The target is the bacterial iron transporter FeoA: MNLLTAPINTPLKIIKVKMEGIQERQLSNMGFVTESEIMIISESSGNLIVNVKDCRVAIGKEIAQKIVVRTK

The starting design was a 90-residue minibinder: GPILEKIVVSDLGNGLFLLSFYAKDDLGRPMVKILFFLLDKGIKADEIEFSEDDVVKLVLEQLPGSDEKEVRKMVKEAMDEIREAVKKSN

The predicted pose of the binder on its target:
């Protein structure tokens, strides 16, 4: 499932990030890589605040759609 | 508890912003909390609809000595800075 459709306050694991180039590198530097744990802290109109590697990151809905996750 | 004193917005390029929340702990020692904002490519300033309430709630959970009205004011100003930076990029 993609991150936009994933349940809030649920431990998730990143399977794949479907982005290339500079945005993929920005995400990777913040811990959005395969097997990293991620949790959605809040959702508003498809925009998410997530926790990854003890970092809080707010991301837009188009970015969230490109992050493939599974439940723990 | 810790008290928020200042929010600094840093434009890191390519739609990435860093919000730095400067605070003091119960002993008056400086501390900082951070939030990254990574915006969708091509987003317009008036399309940035992150709930300011969610950011305020996050701040009050981490810095509970802070006054809610002051936190809301600072968060709104920080979000407006992001919107202005997006306008200048477009």
């Amino acid at each position: 499932m993609n991150l936009l459709t994933a349940p809030i306050n649920t431990p998730l694991k990143i399977i794949k990030v479907k982005m290339e180039g500079i945005q993929e590198r920005q995400l990777s530097n913040m811990g959005f890589v395969t097997e990293s744990e991620i949790m959605i802290i809040s959702e508003s109109s498809g925009n998410l605040i997530v926790n990854v590697k003890d970092c809080r990151v707010a991301i837009g809905k188009e970015i969230a759609q490109k992050i493939v996750v599974r439940t723990k | 508890g810790p008290i928020l004193e200042k929010i600094v917005v840093s434009d890191l390029g390519n739609g990435l912003f860093l919000l730095s929340f400067y605070a003091k702990d119960d002993l008056g020692r400086p501390m900082v909390k951070i939030l990254f904002f990574l915006l969708d490519k091509g987003i317009k300033a008036d399309e940035i609809e992150f709930s300011e309430d969610d950011v305020v709630k996050l701040v009050l959970e981490q810095l509970p000595g802070s006054d809610e009205k002051e936190v809301r004011k600072m968060v709104k100003e920080a979000m407006d800075e992001i919107r202005e930076a997006v306008k200048k990029s477009n």

The site on FeoA centred on a strand, C55 to I59, which led through G60 into a helix beginning with K61, E62 and I63. It also took in a helix bearing I22, Q23, Q26, L27 and M30, and the strands and loop from I41 to I49. The binder paired its third strand with the central target strand, through backbone hydrogen bonds from its F36 and L38. All structures and outcomes here were computed, so each verdict reflects a prediction rather than a measured affinity.

## Step 1: D40→P

When introduced into the starting design, D40→P impaired predicted binding. Binder D40, in the loop after strand 3, had rested against target G60 and E62 and hydrogen-bonded to the backbone of K61, E62 and I63. Proline touched target E62 and I63 but made none of those bonds. Binder L38 also lost its backbone bond to target G60, although binder N14 gained one to target Q23. Aspartate suits the exposed NH groups at the start of a helix, so losing that cap was the likely cost.

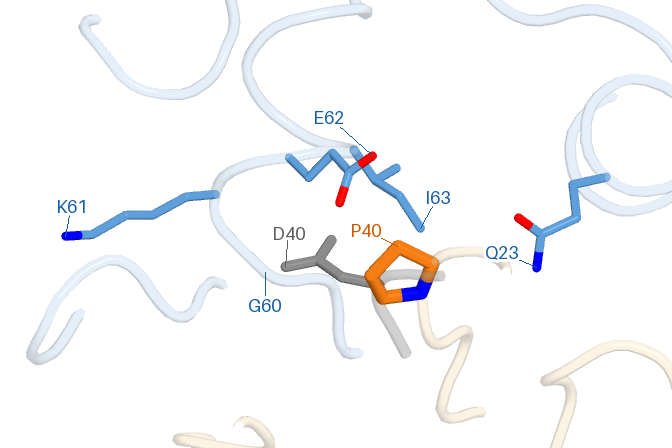
D40→P near target Q23 and G60 to I63, with the old side chain gray, the new one orange and target residues blue. In every panel, a dashed line is a polar contact in that particular model; some don't hold up in repeat predictions, and the text doesn't count them.

## Step 2: D40→Y

When D40→Y went in, the predicted verdict was a large impairment. The variant could not be placed reliably on the target, leaving no new contacts to interpret. A bulky aromatic ring was presumably a poor stand-in for a compact carboxylate at the end of the target helix.

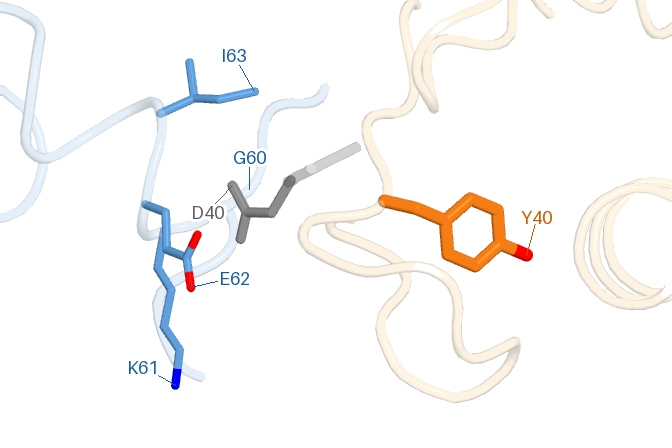
D40→Y laid onto the earlier design's pose, beside target G60 to I63.

## Step 3: D40→S

With D40→S, the binder was expected to bind far less tightly. Again, no dependable arrangement of the complex emerged. Serine is small and often caps helices, so the result suggested that a hydroxyl was not enough here, and that aspartate's reach or charge mattered.

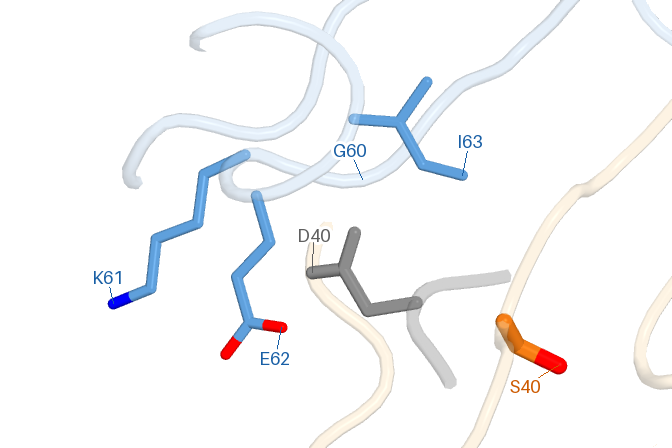
D40→S superimposed on the earlier pose, with target G60 to I63.

## Step 4: D40→L

D40→L was evaluated next, and was predicted to bind far more weakly than the running best. Its position on the target was uncertain. Leucine branches much as aspartate does, but its side chain cannot accept hydrogen bonds, which argued that shape alone did not satisfy this spot.

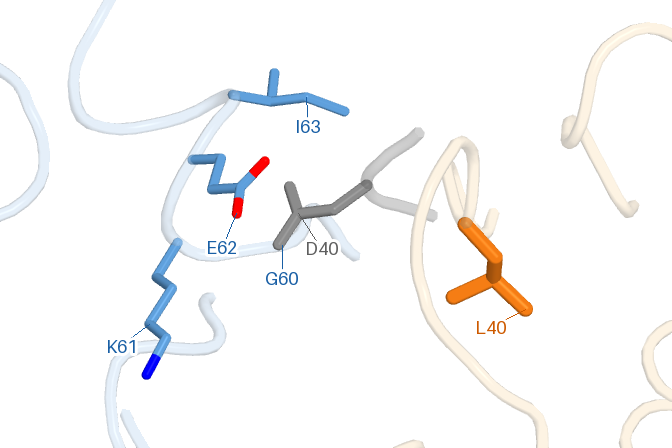
D40→L placed on the earlier pose, next to target G60 to I63.

## Step 5: F36→E

Introduced into strand 3, F36→E severely impaired modelled binding. Binder F36 had lain against target M30, C55 and V57 while its backbone paired with target R56 and A58. The glutamate variant gave no trustworthy pose. Putting a charge on that nonpolar patch would probably be costly, besides giving up the ring's packing.

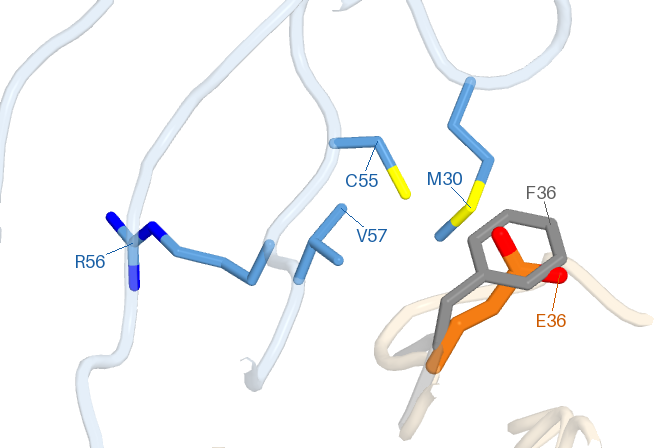
F36→E with target M30, C55, R56 and V57.

## Step 6: L16→V

For L16→V, the computed verdict was essentially no change. Binder L16, on strand 2, had sat against target Q26 and M30, which the shorter valine only grazed. Binder L38 meanwhile picked up target M30 and V57 and let go of I63, a rearrangement that may have offset the loss. The starting design remained the running best.

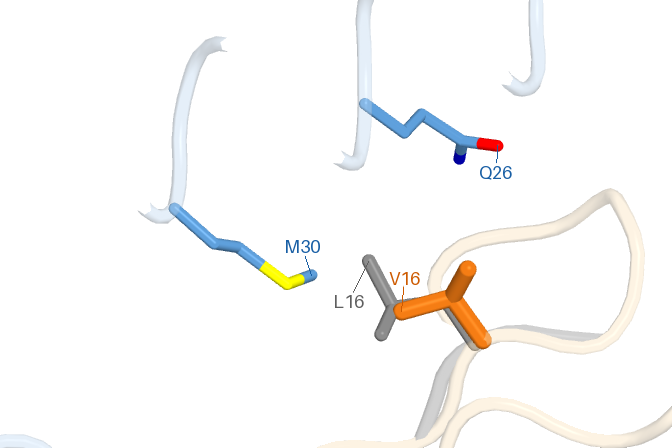
L16→V beside target Q26 and M30.

## Step 7: I34→R

With I34→R, the binder was expected to bind more tightly, and the substitution was carried forward. This strand 3 position made only glancing contact with target R56, whether as isoleucine or arginine, and binder F36 lost its contact with target C55. The contacts did not explain the gain.

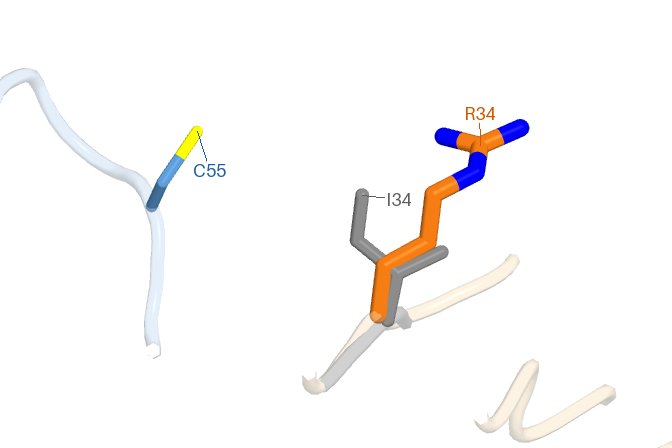
I34→R shown with target C55.

## Step 8: V55→I

On evaluation, V55→I was predicted to bind more strongly than the running best, and it was kept alongside I34→R. Binder V55, in helix 1, had made no consistent contact with the target, whereas isoleucine just reached target I49. Binder L58 also settled against target I49, and binder L38 against target Q26. The extra carbon may have made the nonpolar fit a little snugger, though its own contact was marginal.

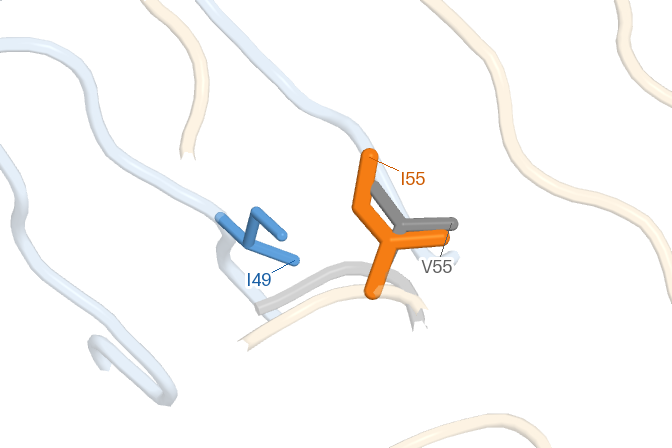
V55→I near target I49.

## Step 9: E49→D

When introduced into this binder, E49→D improved predicted binding. Binder E49, in a loop, had only brushed target S44, S45 and N47. Aspartate made both backbone and side-chain hydrogen bonds to target N47, plus a salt bridge with target K61. Since the charge was unchanged, the benefit probably came from a shorter side chain holding its polar group in a better place. The running best now carried I34→R + V55→I + E49→D.

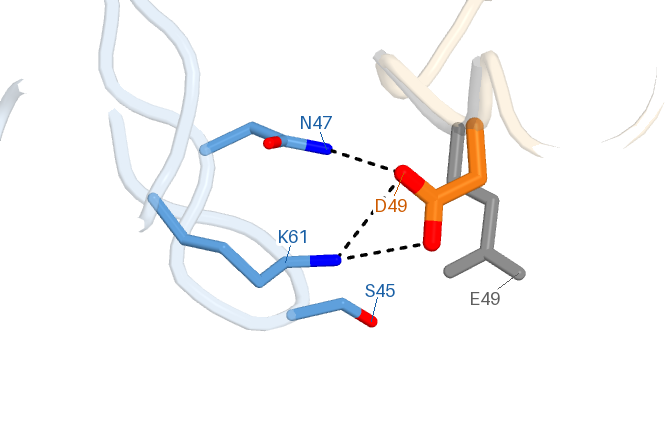
E49→D with target S45, N47 and K61.

## Step 10: L58→K

Once L58→K was introduced, the predicted verdict was a large impairment. Binder L58, in helix 1, had leaned on target R56. Lysine kept that contact but brought a positive charge close to the arginine, making repulsion a plausible cause. Binder D49 also traded its salt bridge with target K61 for hydrogen bonds to target S44 and S45. Neither those bonds nor closer contact between binder I55 and target I49 made up the difference.

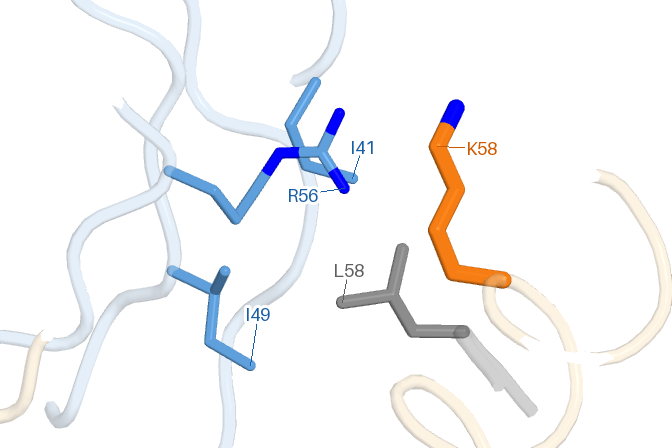
L58→K among target I41, I49 and R56.

## Step 11: D40→V

With D40→V, the binder was expected to bind much less tightly. Valine made no lasting contact where aspartate had bonded to the target helix, and the binder shifted on the target. Binder L35 came away from target R56 and V57, while binder F36 left target M30 for I49, R56 and A58. The shift suggested that the cap helped hold strand 3 in place.

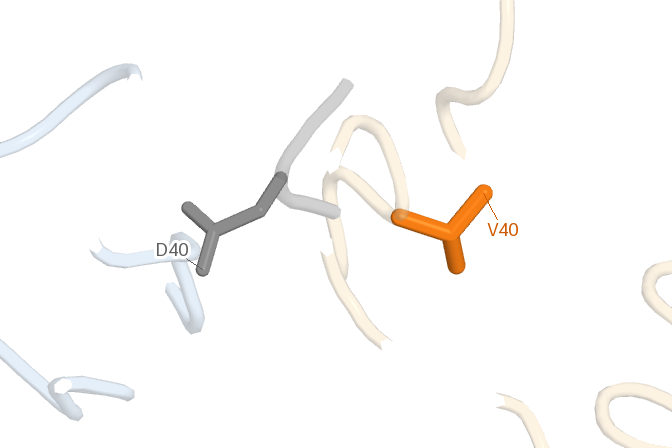
D40→V with the old binder laid onto the new pose and no target residue close enough to draw.

## Step 12: D40→L

D40→L was evaluated again, now with the retained substitutions, and was predicted to bind far more weakly than the running best. This time leucine could be placed, against target M19, E62 and I63, but the bonds to the helix backbone were gone. Binder N14 and K41 gained backbone bonds to target Q23, while binder D54 lost contact with target S42. The new interactions apparently could not replace the cap.

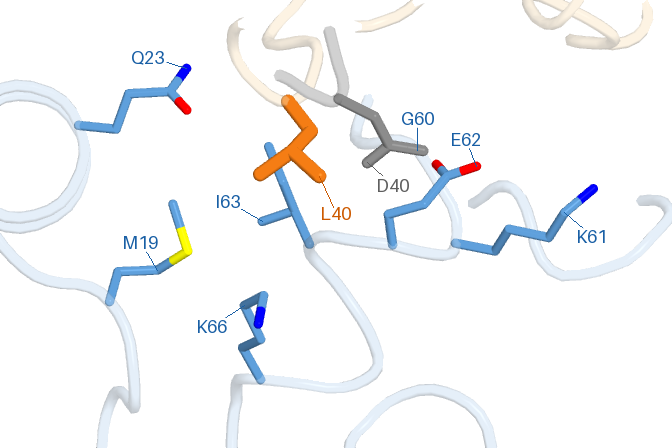
D40→L with target M19, Q23, G60 to I63 and K66.

## Step 13: F36→Y

Introducing F36→Y had no appreciable effect on predicted binding, and it was not kept. Like phenylalanine, tyrosine covered target M30 and V57 and preserved the backbone pairing with target R56 and A58. Set beside the glutamate result, this suggested that the patch favored an aromatic ring and tolerated an added hydroxyl.

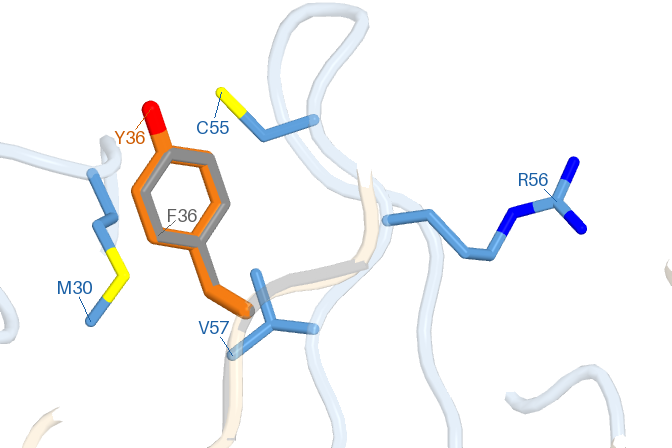
F36→Y beside target M30, C55, R56 and V57.

## Step 14: F50→N

For F50→N, the modelled verdict was a large impairment. Binder F50 had reached from its loop to lie on target N47, A58 and I59, and asparagine held none of those contacts. Next door, binder D49 lost its side-chain bond to target N47 and its salt bridge with target K61, although binder S51 gained a bond to that N47. The ring probably both covered the surface and steadied the loop.

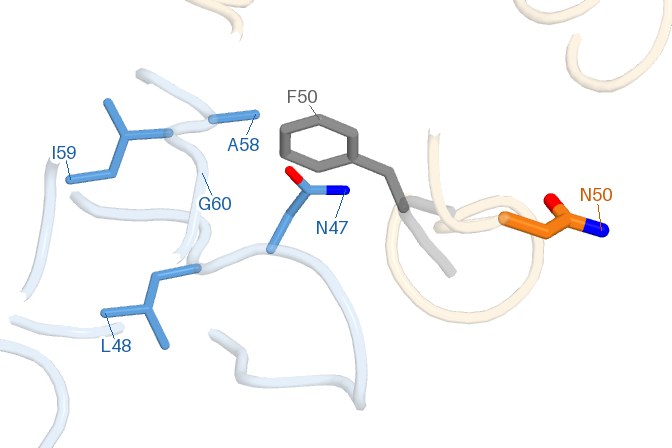
F50→N with target N47, L48, A58, I59 and G60.

## Step 15: D49→N

With D49→N, the binder was expected to bind about as tightly, so aspartate stayed. Asparagine retained a hydrogen bond to target N47 but lost the backbone bond to it and the salt bridge with target K61. That refined the reading of step 9: the charge looked dispensable, and a short polar side chain bonding to target N47 was the likelier source of the benefit.

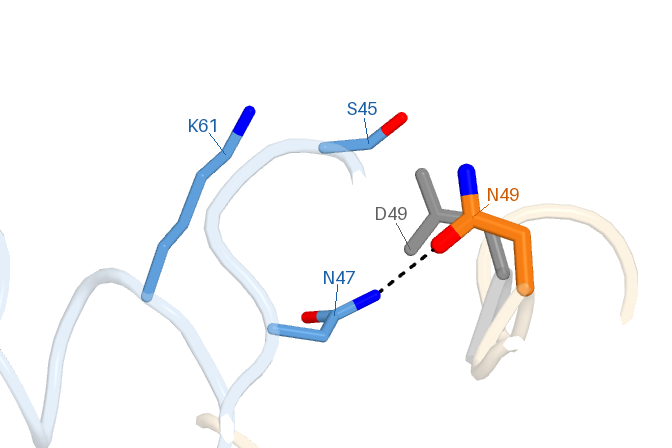
D49→N near target S45, N47 and K61.

## Step 16: F50→M

When evaluated, F50→M was predicted to bind far more weakly than the running best. Methionine still met target N47 but no longer A58 or I59. Binder L38 lost its backbone bond to target G60, and binder D49 its side-chain links to target N47 and K61. Being nonpolar was apparently insufficient, and both replacements tried here pointed to a need for the broad, rigid ring.

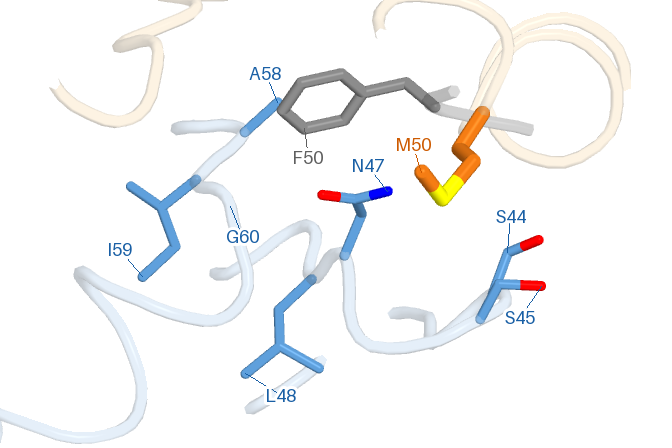
F50→M with target S44, S45, N47, L48 and A58 to G60.

## Step 17: L16→Y

Introduced into strand 2, L16→Y sharply impaired predicted binding. Tyrosine lay against target Q23 and Q26, giving up leucine's contact with M30. Binder G13 lost its backbone bond to target Q26, and binder N14 its contact with target I22. Binder L38 rearranged just as it had with the tolerated valine, so the likelier problem was a large ring disturbing the neighbouring turn's fit against the target helix.

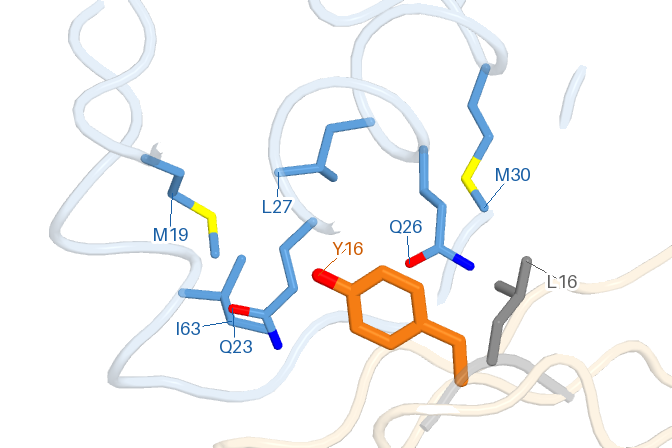
L16→Y among target M19, Q23, Q26, L27, M30 and I63.

## Step 18: N14→D

When N14→D went in, the computed verdict was little or no change, and it was not carried forward. Either residue at this binder loop position touched target I22 and made a backbone hydrogen bond to target Q26. Their similar shapes, and a bond that did not depend on charge, probably explained the tolerance.

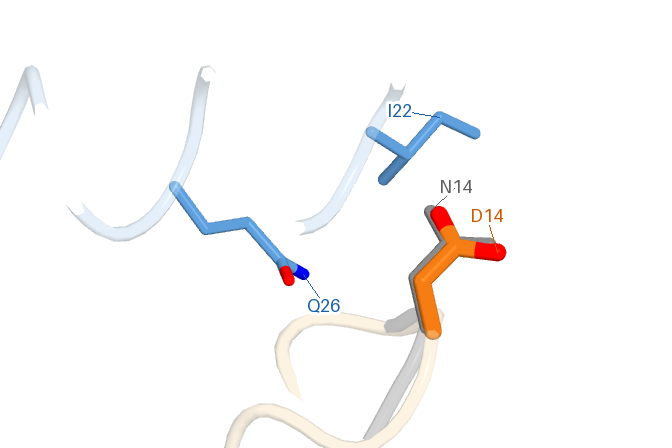
N14→D beside target I22 and Q26.

## Step 19: F37→Q

With F37→Q, the binder was expected to bind far less tightly. Glutamine still contacted target A58, as phenylalanine had, but the surroundings suffered. Binder L38 lost its backbone bond to target G60, binder D40 its bond to the backbone of target K61, and binder D49 its salt bridge with that lysine. The ring may have braced the end of strand 3 and the capping loop beyond it.

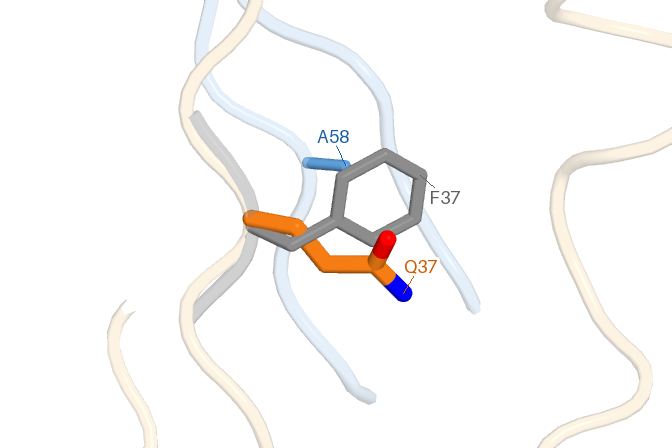
F37→Q with target A58.

## The overall best and what FeoA wanted

The best design was the one from step 9, with I34→R + V55→I + E49→D, and its predicted binding was far better than that of the start.

Its sequence was: GPILEKIVVSDLGNGLFLLSFYAKDDLGRPMVKRLFFLLDKGIKADEIDFSEDDIVKLVLEQLPGSDEKEVRKMVKEAMDEIREAVKKSN

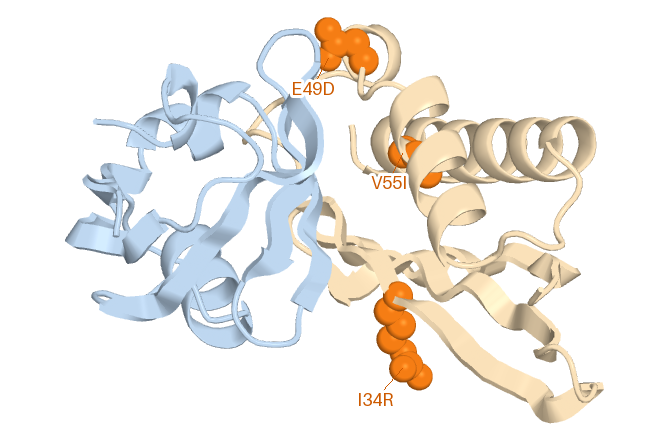
The whole final complex, with the target pale blue, the binder pale orange and the side chains that differ from the start as orange spheres.

The predictions favored a binder strand paired with the backbone of target R56, A58 and G60, with nonpolar side chains along it. That meant phenylalanine or tyrosine at binder position 36, over target M30 and V57, and phenylalanine at 37. Binder L35 and L38 added packing but were never varied. Beyond the strand, the predictions favored aspartate at binder position 40, apparently as a helix cap, over every replacement tried, despite the nearby negative charge of target E62.

Around that core, they favored phenylalanine at binder position 50, against target N47, A58 and I59, and a short polar residue, aspartate or asparagine, at 49. Moderate aliphatic side chains suited the binder's flanks: leucine or valine at 16, isoleucine at 55 and leucine at 58. Arginine was preferred at binder position 34 for no evident reason, and 14 accepted asparagine or aspartate. The changes to avoid, by these predictions, were replacing binder D40, removing the rings at 36, 37 or 50, crowding position 16 with tyrosine, and setting a lysine at 58 against target R56.